The target is a SUKH-3 domain containing protein from Streptomyces. Its binding site spans several strands and their neighbouring loops, where nonpolar side chains lie among charged ones.

Target sequence: MRPRTRPVRHNRSDLMTDNTMAGRWSPKTDRVLREAGWTPQRRVATEQWERTLRESDGFSAHEKVRAFLAEFGGLTFALTGAGAKVALLPFSINPLEGQWESDIFEEMSEYAGTAVYPIGEMAKGHLFLGMAEDGSIFRGRDAVDFFAESGDQALDKLIVGYR

The starting design is a 70-residue minibinder: NPTLEAAYQKFQALRAKLENDEISVVDAAPELLDIFDIFDAVPRDENNPQWEQTRRLGVAVLWLLEGKAE

Modelled complex:
């Protein structure tokens, strides 16, 4: 049995509102996201991805995944080297990575106990990433595991290199 | 094929060292990523058992890179 969460985040209302998105992720993650093209106001259209995946595989996007893809969809990260606890691997946020892969997302959904929607891949397409209806993140191909409690945590784990 | 065999042998040697705590995942990562790239280079062919084997080996390398230990 793998425990899920570890770090306790500081989401104190008494922290200064320094506009750095304090509490979402580490300063490294903030820099890497901005270098990849993210801004706090980033919003991209998700409708074409949703139509394509519904037509090809019957996927139905839930509210949290639509919000996540509107903010982060289309970003790619060419990471390499040592992370804090594990190796850094390249990844991308693109739900079309899950096209024609409904079998693994059905397995992720069974594992999660709720519907899991494709959000991307890691390690050059060898592992798929999916978001459950509650925002939690799963990954897999031949085996499935829980990866993160939220999209924000997943990005921090992928960019900093911790489990 | 000789390149794949060499990568497989190197993978098995690194896996043994990781299992025996002779090297850390962080220190092994550059070599494991090179091995992963060699397995990943095999062209996709769902009817070729060699492709399927190398795909599975690539995933096994990725799980080692994640430091599977709880």
């Amino acid at each position: 049995m793998r425990p899920r969460t570890r770090p306790v985040r500081h989401n104190r209302s008494d922290l200064m509102t320094d506009n750095t998105m304090a509490g979402r992720w580490s300063p490294k993650t903030d820099r890497v996201l901005r270098e990849a093209g993210w801004t706090p106001q980033r919003r991209v259209a998700t409708e074409q991805w949703e139509r394509t995946l519904r037509e090809s595989d019957g996927f139905s996007a839930h509210e949290k995944v639509r919000a996540f893809l509107a903010e982060f969809g289309g970003l790619t990260f060419a990471l390499t080297g040592a992370g804090a606890k594990v190796a850094l691997l390249p990844f991308s946020i693109n739900p079309l990575e899950g096209q024609w892969e409904s079998d693994i997302f059905e397995e992720m959904s069974e594992y999660a106990g709720t519907a899991v929607y494709p959000i991307g891949e890691m390690a050059k397409g060898h592992l798929f990433l999916g978001m459950a209806e509650d925002g939690s993140i799963f990954r897999g191909r031949d085996a499935v595991d829980f990866f993160a409690e939220s999209g924000d945590q997943a990005l921090d784990k992928l960019i900093v290199g911790y489990r | 094929n000789p390149t794949l065999e060499a990568a497989y042998q190197k993978f098995q040697a690194l896996r043994a060292k990781l299992e025996n705590d002779e090297i850390s995942v962080v220190d092994a990562a550059p070599e494991l990523l090179d091995i992963f790239d060699i397995f990943d280079a095999v062209p996709r062919d769902e009817n070729n058992p060699q492709w399927e084997q190398t795909r599975r080996l690539g995933v096994a390398v990725l799980w080692l890179l994640e430091g599977k230990a709880e």

All structures and binding outcomes here are computed, not measured. Initially, the binder's helix 2 meets target Ala82, Lys124 and His126, while Leu62 and Trp63 of its helix 3 lie against the surface around target Leu127.

## Step 1: R56I

Binder Arg56, in helix 3, only grazes target Asp142. With isoleucine there, the design scores below the start and cannot be placed reliably on the target. Losing a positive charge near Asp142 may be the cost.

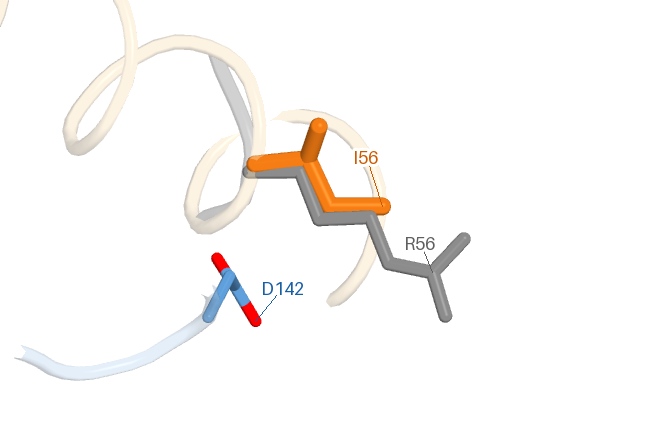
R56I overlaid on the earlier pose near target Asp142, with the old side chain gray, the new one orange and target residues blue. Dashes in these pictures mark polar contacts in a single prediction; the discussion ignores those that don't recur across predictions.

## Step 2: D40R

This edit reverses the charge of binder Asp40, a helix 2 residue that rests against and hydrogen-bonds to target His126. Predicted binding is essentially unchanged, and the starting design stays. The variant's placement is uncertain, so contacts cannot explain the tolerance.

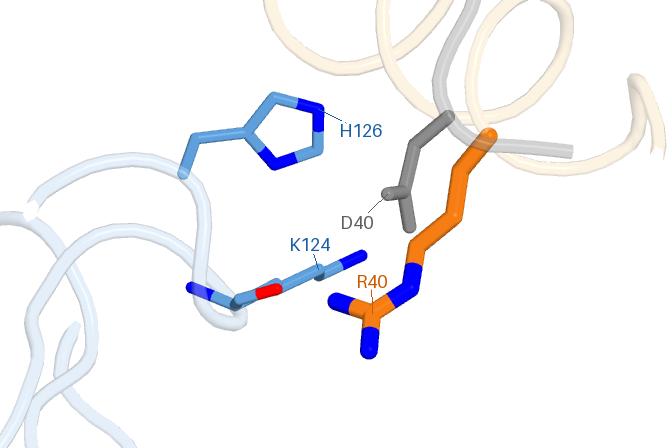
D40R overlaid on the earlier pose, with target Lys124 and His126.

## Step 3: F36L

Binder Phe36, in helix 2, also lies against target His126. Leucine scores far above it and is carried forward. Leu36 still meets His126, but the binder shifts: its Val26 gains target Gly81 and Ala87, and its Leu33 gains Ala123, while target Arg139 loses its packing with Trp63 and its salt bridge with Glu66. The smaller side chain may let helix 2 settle more favorably.

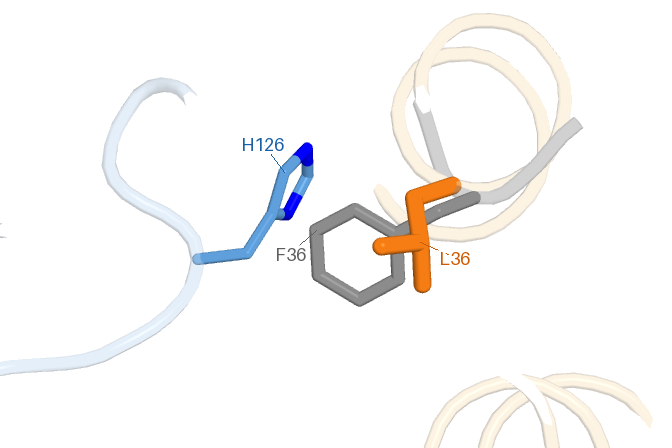
F36L beside target His126, with the old binder overlaid on the new pose.

## Step 4: V26M/R55M/E66D

Binder Val26 contacts target Gly81, Ala82 and Ala87. In helix 3, Arg55 skims target Arg141 and Asp142, and Glu66 lies against Leu127 and Arg139, near the like-charged Asp145. Together the edits are predicted to impair binding severely. No reliable pose emerges, and the loss cannot be assigned to one edit.

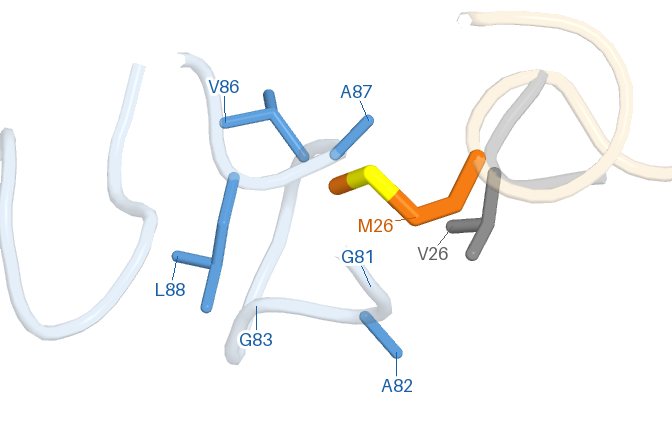
V26M overlaid on the earlier pose, with target residues including Gly81, Ala82 and Ala87.

## Step 5: G67E

Binder Gly67, in helix 3, makes a backbone hydrogen bond to target Arg163. The glutamate variant scores below the best design so far. Glu67 loses that bond and only brushes target Lys85 and Val86, while binder Glu66 trades its packing for a salt bridge with Arg139. Two adjacent glutamates may fit this surface poorly.

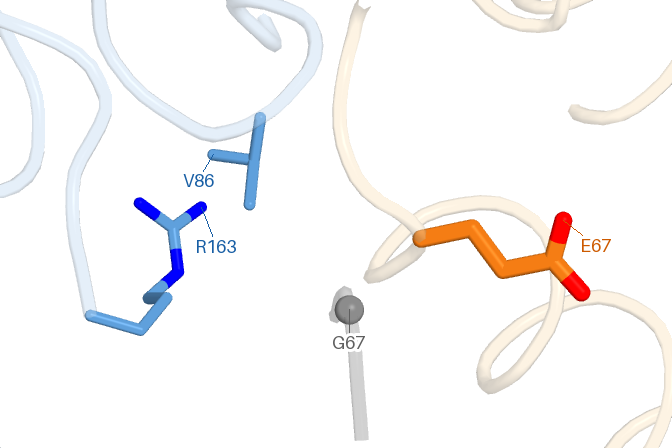
G67E with target Val86 and Arg163.

## Step 6: V25L/R55N/E66P

Binder Val25 lightly touches target Ala87, Arg55 skims Arg141 and Asp142, and Glu66 rests on Leu127 and Arg139. The combination scores far below the best design so far, with no dependable pose. Proline may distort helix 3, although its effect is not isolated.

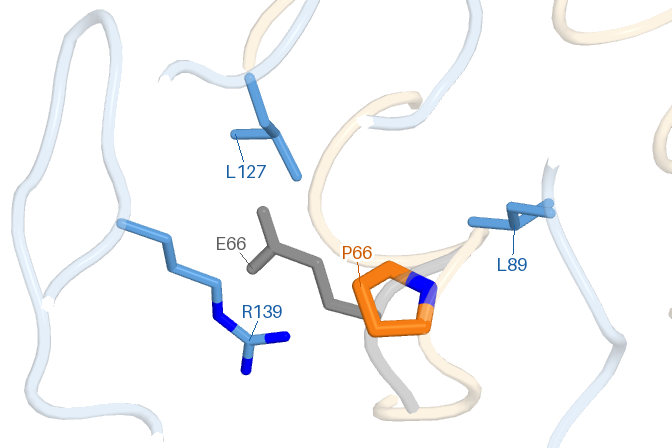
E66P with target Leu89, Leu127 and Arg139.

## Step 7: E66L

Leucine replaces binder Glu66, which contacts target Leu127 and Arg139 close to Asp145. The edit is predicted to improve binding and is kept. Leu66 nestles against target Met122 and Leu127. In helix 2, Ala29 and Leu33 gain target Leu89, while Leu36 and Asp40 lose their packing on His126. Relief of repulsion from Asp145 is a plausible reason for the gain.

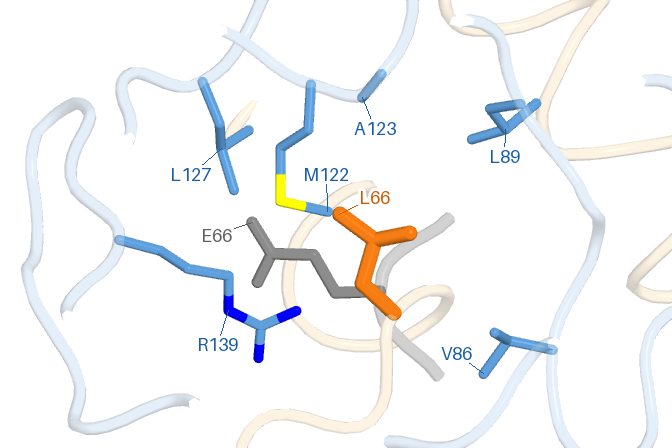
E66L with target residues including Met122, Leu127 and Arg139.

## Step 8: R55Y

Binder Arg55 now forms a salt bridge with target Asp142, despite the nearby positive charge of Arg141. With tyrosine, the design scores far below the best design so far. Tyr55 touches and hydrogen-bonds to Asp142, and binder Leu33 loses its hold on target His126. A neutral hydrogen bond apparently cannot replace the charge pair.

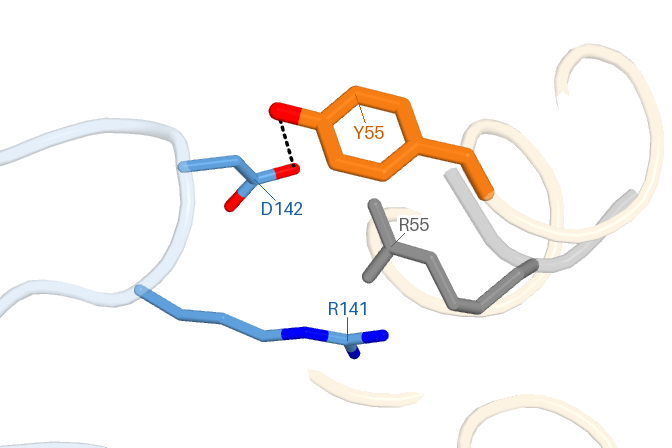
R55Y with target Arg141 and Asp142.

## Step 9: L33Y/R55Y/V59R

Binder Leu33 contacts target Leu89, Ala123, Lys124 and His126. In helix 3, Arg55 pairs with target Asp142, and Val59 rests on Arg141 and Asp142. These edits are predicted to impair binding greatly. Tyr33 lacks the Leu89 contact, Tyr55 bonds to the backbone of Asp142, and Arg59 lies on Ala143. Binder Asp34 and Asp37 also lose salt bridges to target Lys124. R55Y alone could account for the drop, so the other edits cannot be judged.

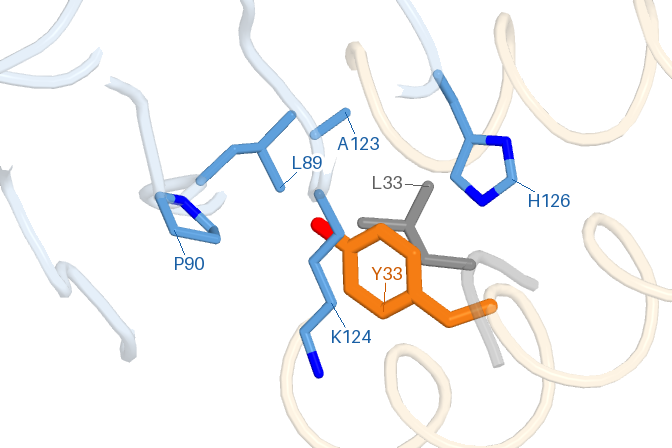
L33Y with target Leu89, Pro90, Ala123, Lys124 and His126.

## Step 10: G67E

Binder Gly67, now next to Leu66, makes only glancing contact with target Val86 and Arg163. Glutamate here scores above the best design so far and is retained. Its backbone hydrogen-bonds to Arg163, and helix 2 adjusts, with Leu33 gaining target Pro90 and Leu36 regaining His126. The only sequence difference from step 5 is at position 66, which suggests that the value of this edit depends on its neighbour.

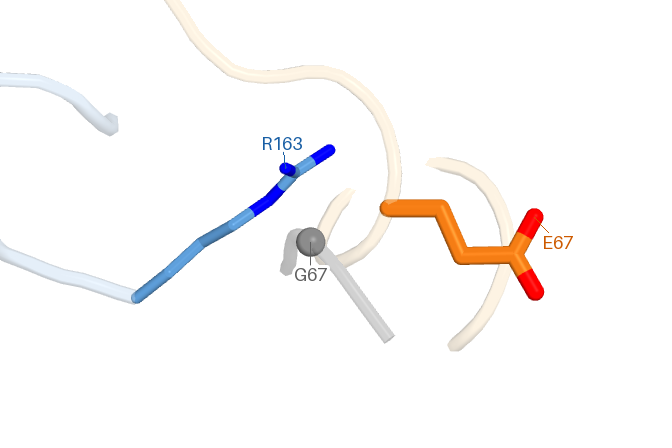
G67E with target Arg163.

## Step 11: D37E/V59A/E67T

Binder Asp37 forms a salt bridge with target Lys124, Val59 lies on Arg141 and Asp142, and the Glu67 backbone bonds to Arg163. The variant scores far below the best design so far. All three new residues make only marginal contact, and binder Arg44 loses its salt bridge with target Glu101. These losses may add up, but their shares are unknown.

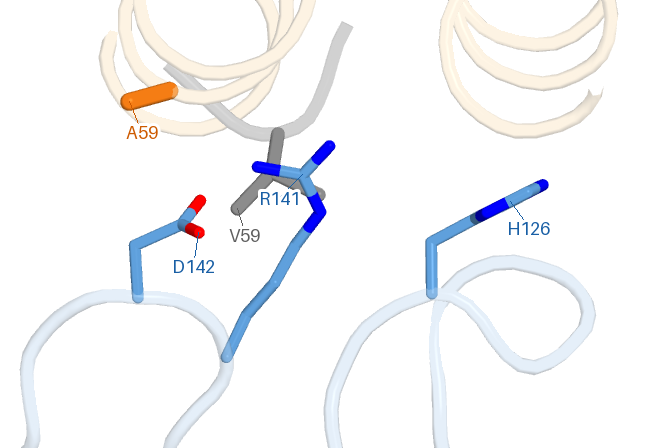
V59A with target His126, Arg141 and Asp142.

## Step 12: P30D/L36F/A69E

In helix 2, Pro30 has no consistent partner and Leu36 meets target His126. Ala69, in the binder's tail, grazes target Lys85, Val86 and Arg163. The set is predicted to improve binding, and all three edits carry forward. Glu69 lies against Arg163 and forms a salt bridge with it, Asp30 brushes target Thr80 and Gly81, and the restored Phe36 keeps His126. The new charge pair or the removal of a helical proline could contribute, but neither is tested alone.

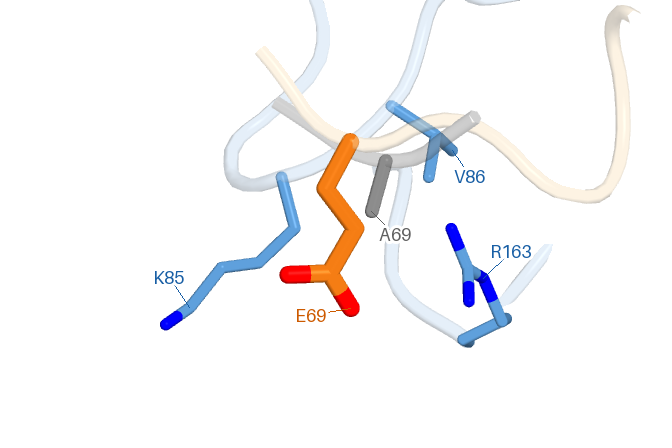
A69E with target Lys85, Val86 and Arg163.

## Step 13: L66N

Binder Leu66 now sits only loosely among target Leu89, Met122, Leu127, Arg139 and Arg163. Asparagine scores about level with it and is not adopted. Asn66 contacts Arg139 and bonds through its backbone to Arg163, suggesting that this position need not be hydrophobic.

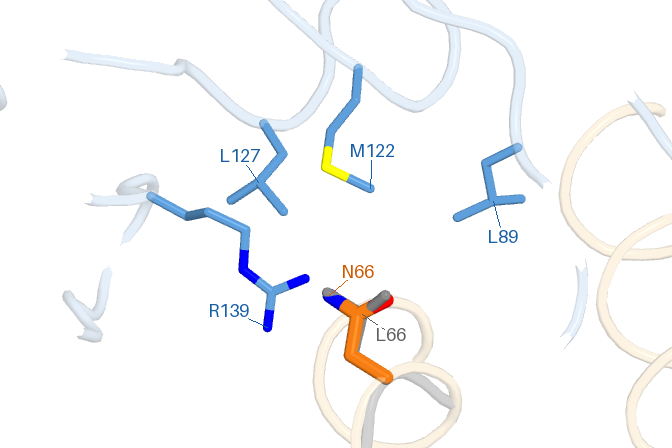
L66N with target Leu89, Met122, Leu127 and Arg139.

## Step 14: V59Q

Binder Val59 rests on target Arg141 and Asp142. Glutamine leaves predicted binding much the same, so valine stays. Gln59 keeps both contacts and hydrogen-bonds to the backbone of target His126. That gain may be offset by losses nearby, including the salt bridge from binder Arg56 to Asp142 and the packing of binder Leu62 on Leu127.

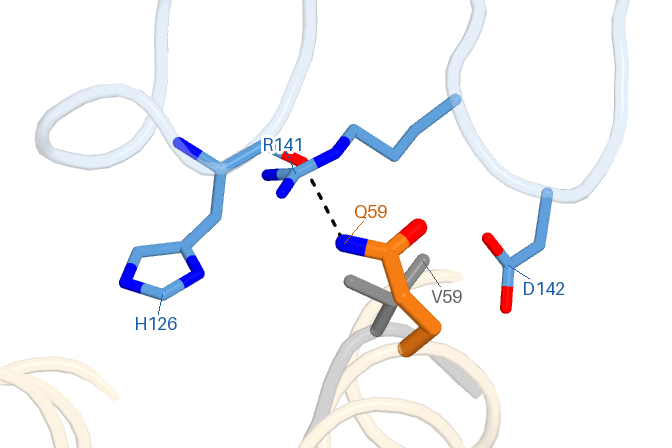
V59Q with target His126, Arg141 and Asp142.

## Step 15: V25H/D37Y/L62S

Binder Val25 contacts target Ala87, Asp37 pairs with Lys124, and Leu62 covers Ala123, His126 and Leu127. Changing all three is predicted to impair binding. His25 still reaches Ala87, but neither Tyr37 nor Ser62 holds a stable contact. The lost salt bridge and nonpolar packing are likely causes, though they cannot be separated.

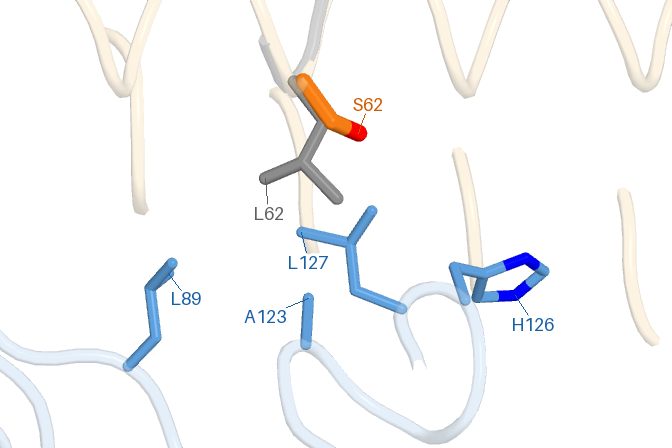
L62S with target Leu89, Ala123, His126 and Leu127.

## Step 16: E67Q

Binder Glu67 hydrogen-bonds through its backbone to target Arg163. The glutamine variant scores on a par with the best design so far and is not kept. Gln67 only skims Arg163, while binder Glu69 gains target Lys85. The charge at position 67 seems dispensable in this design.

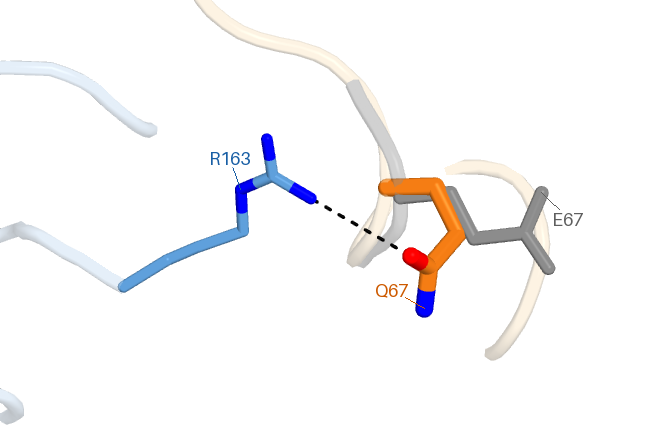
E67Q with target Arg163.

## Step 17: L66Q

Glutamine replaces binder Leu66, whose light contacts include target Leu127 and Arg139. There is no appreciable change in predicted binding, and leucine remains. Gln66 lies against and hydrogen-bonds to Arg139, and its backbone bonds to target Arg163. Binder Glu67 and Glu69 lose their hydrogen bond and salt bridge to Arg163, so the changes may cancel.

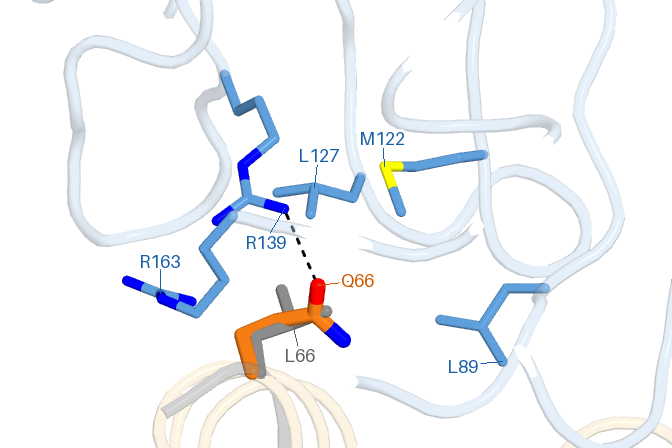
L66Q with target Leu89, Met122, Leu127, Arg139 and Arg163.

## The resulting design and its interface

The best design overall comes from step 12 and scores far above the start. Its net edits are P30D/E66L/G67E/A69E, and its interface is predicted with confidence.

Final sequence: NPTLEAAYQKFQALRAKLENDEISVVDAADELLDIFDIFDAVPRDENNPQWEQTRRLGVAVLWLLLEKEE

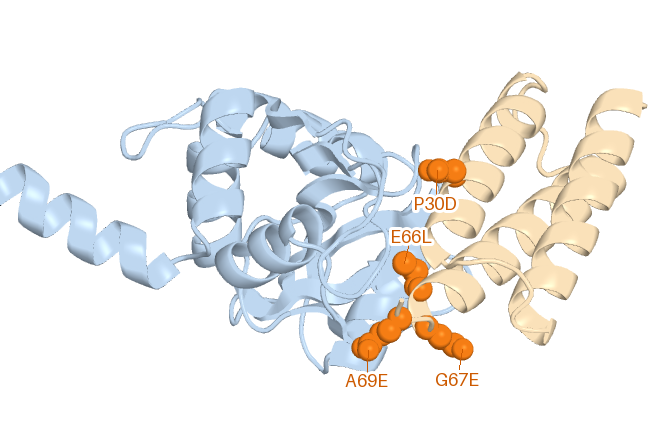
The final complex, with the target pale blue, the binder pale orange and side chains that differ from the start as orange spheres.

The predictions favor a binder that presents a nonpolar face across two helices. On helix 2, Val25, Val26 and Leu33 meet target loop residues between Gly81 and Pro90, while Phe36 and Phe39 lie against His126. On helix 3, Leu62 covers target Ala123, His126 and Leu127, and Trp63 spans much of the stretch from Arg139 to Asp145. Phe39 and Trp63 are never edited, so their roles rest on modelled contacts alone. Leucine at position 36 helps greatly at first, yet phenylalanine serves in the final design.

Around this face, the predictions favor complementary charges: binder Arg55 and Arg56 at target Asp142, Asp37 at Lys124, Arg44 at Glu101 and Glu69 at Arg163. Only the first two are supported by single edits. Binder position 66 does best uncharged, with leucine, asparagine and glutamine scoring alike. Position 67 accepts glutamate or glutamine beside Leu66, and position 59 accepts valine or glutamine.

The predictions disfavor removing either arginine that faces target Asp142, placing glutamates at both binder positions 66 and 67, and combining loss of the salt bridge to target Lys124 with a smaller side chain at binder position 59 or 62.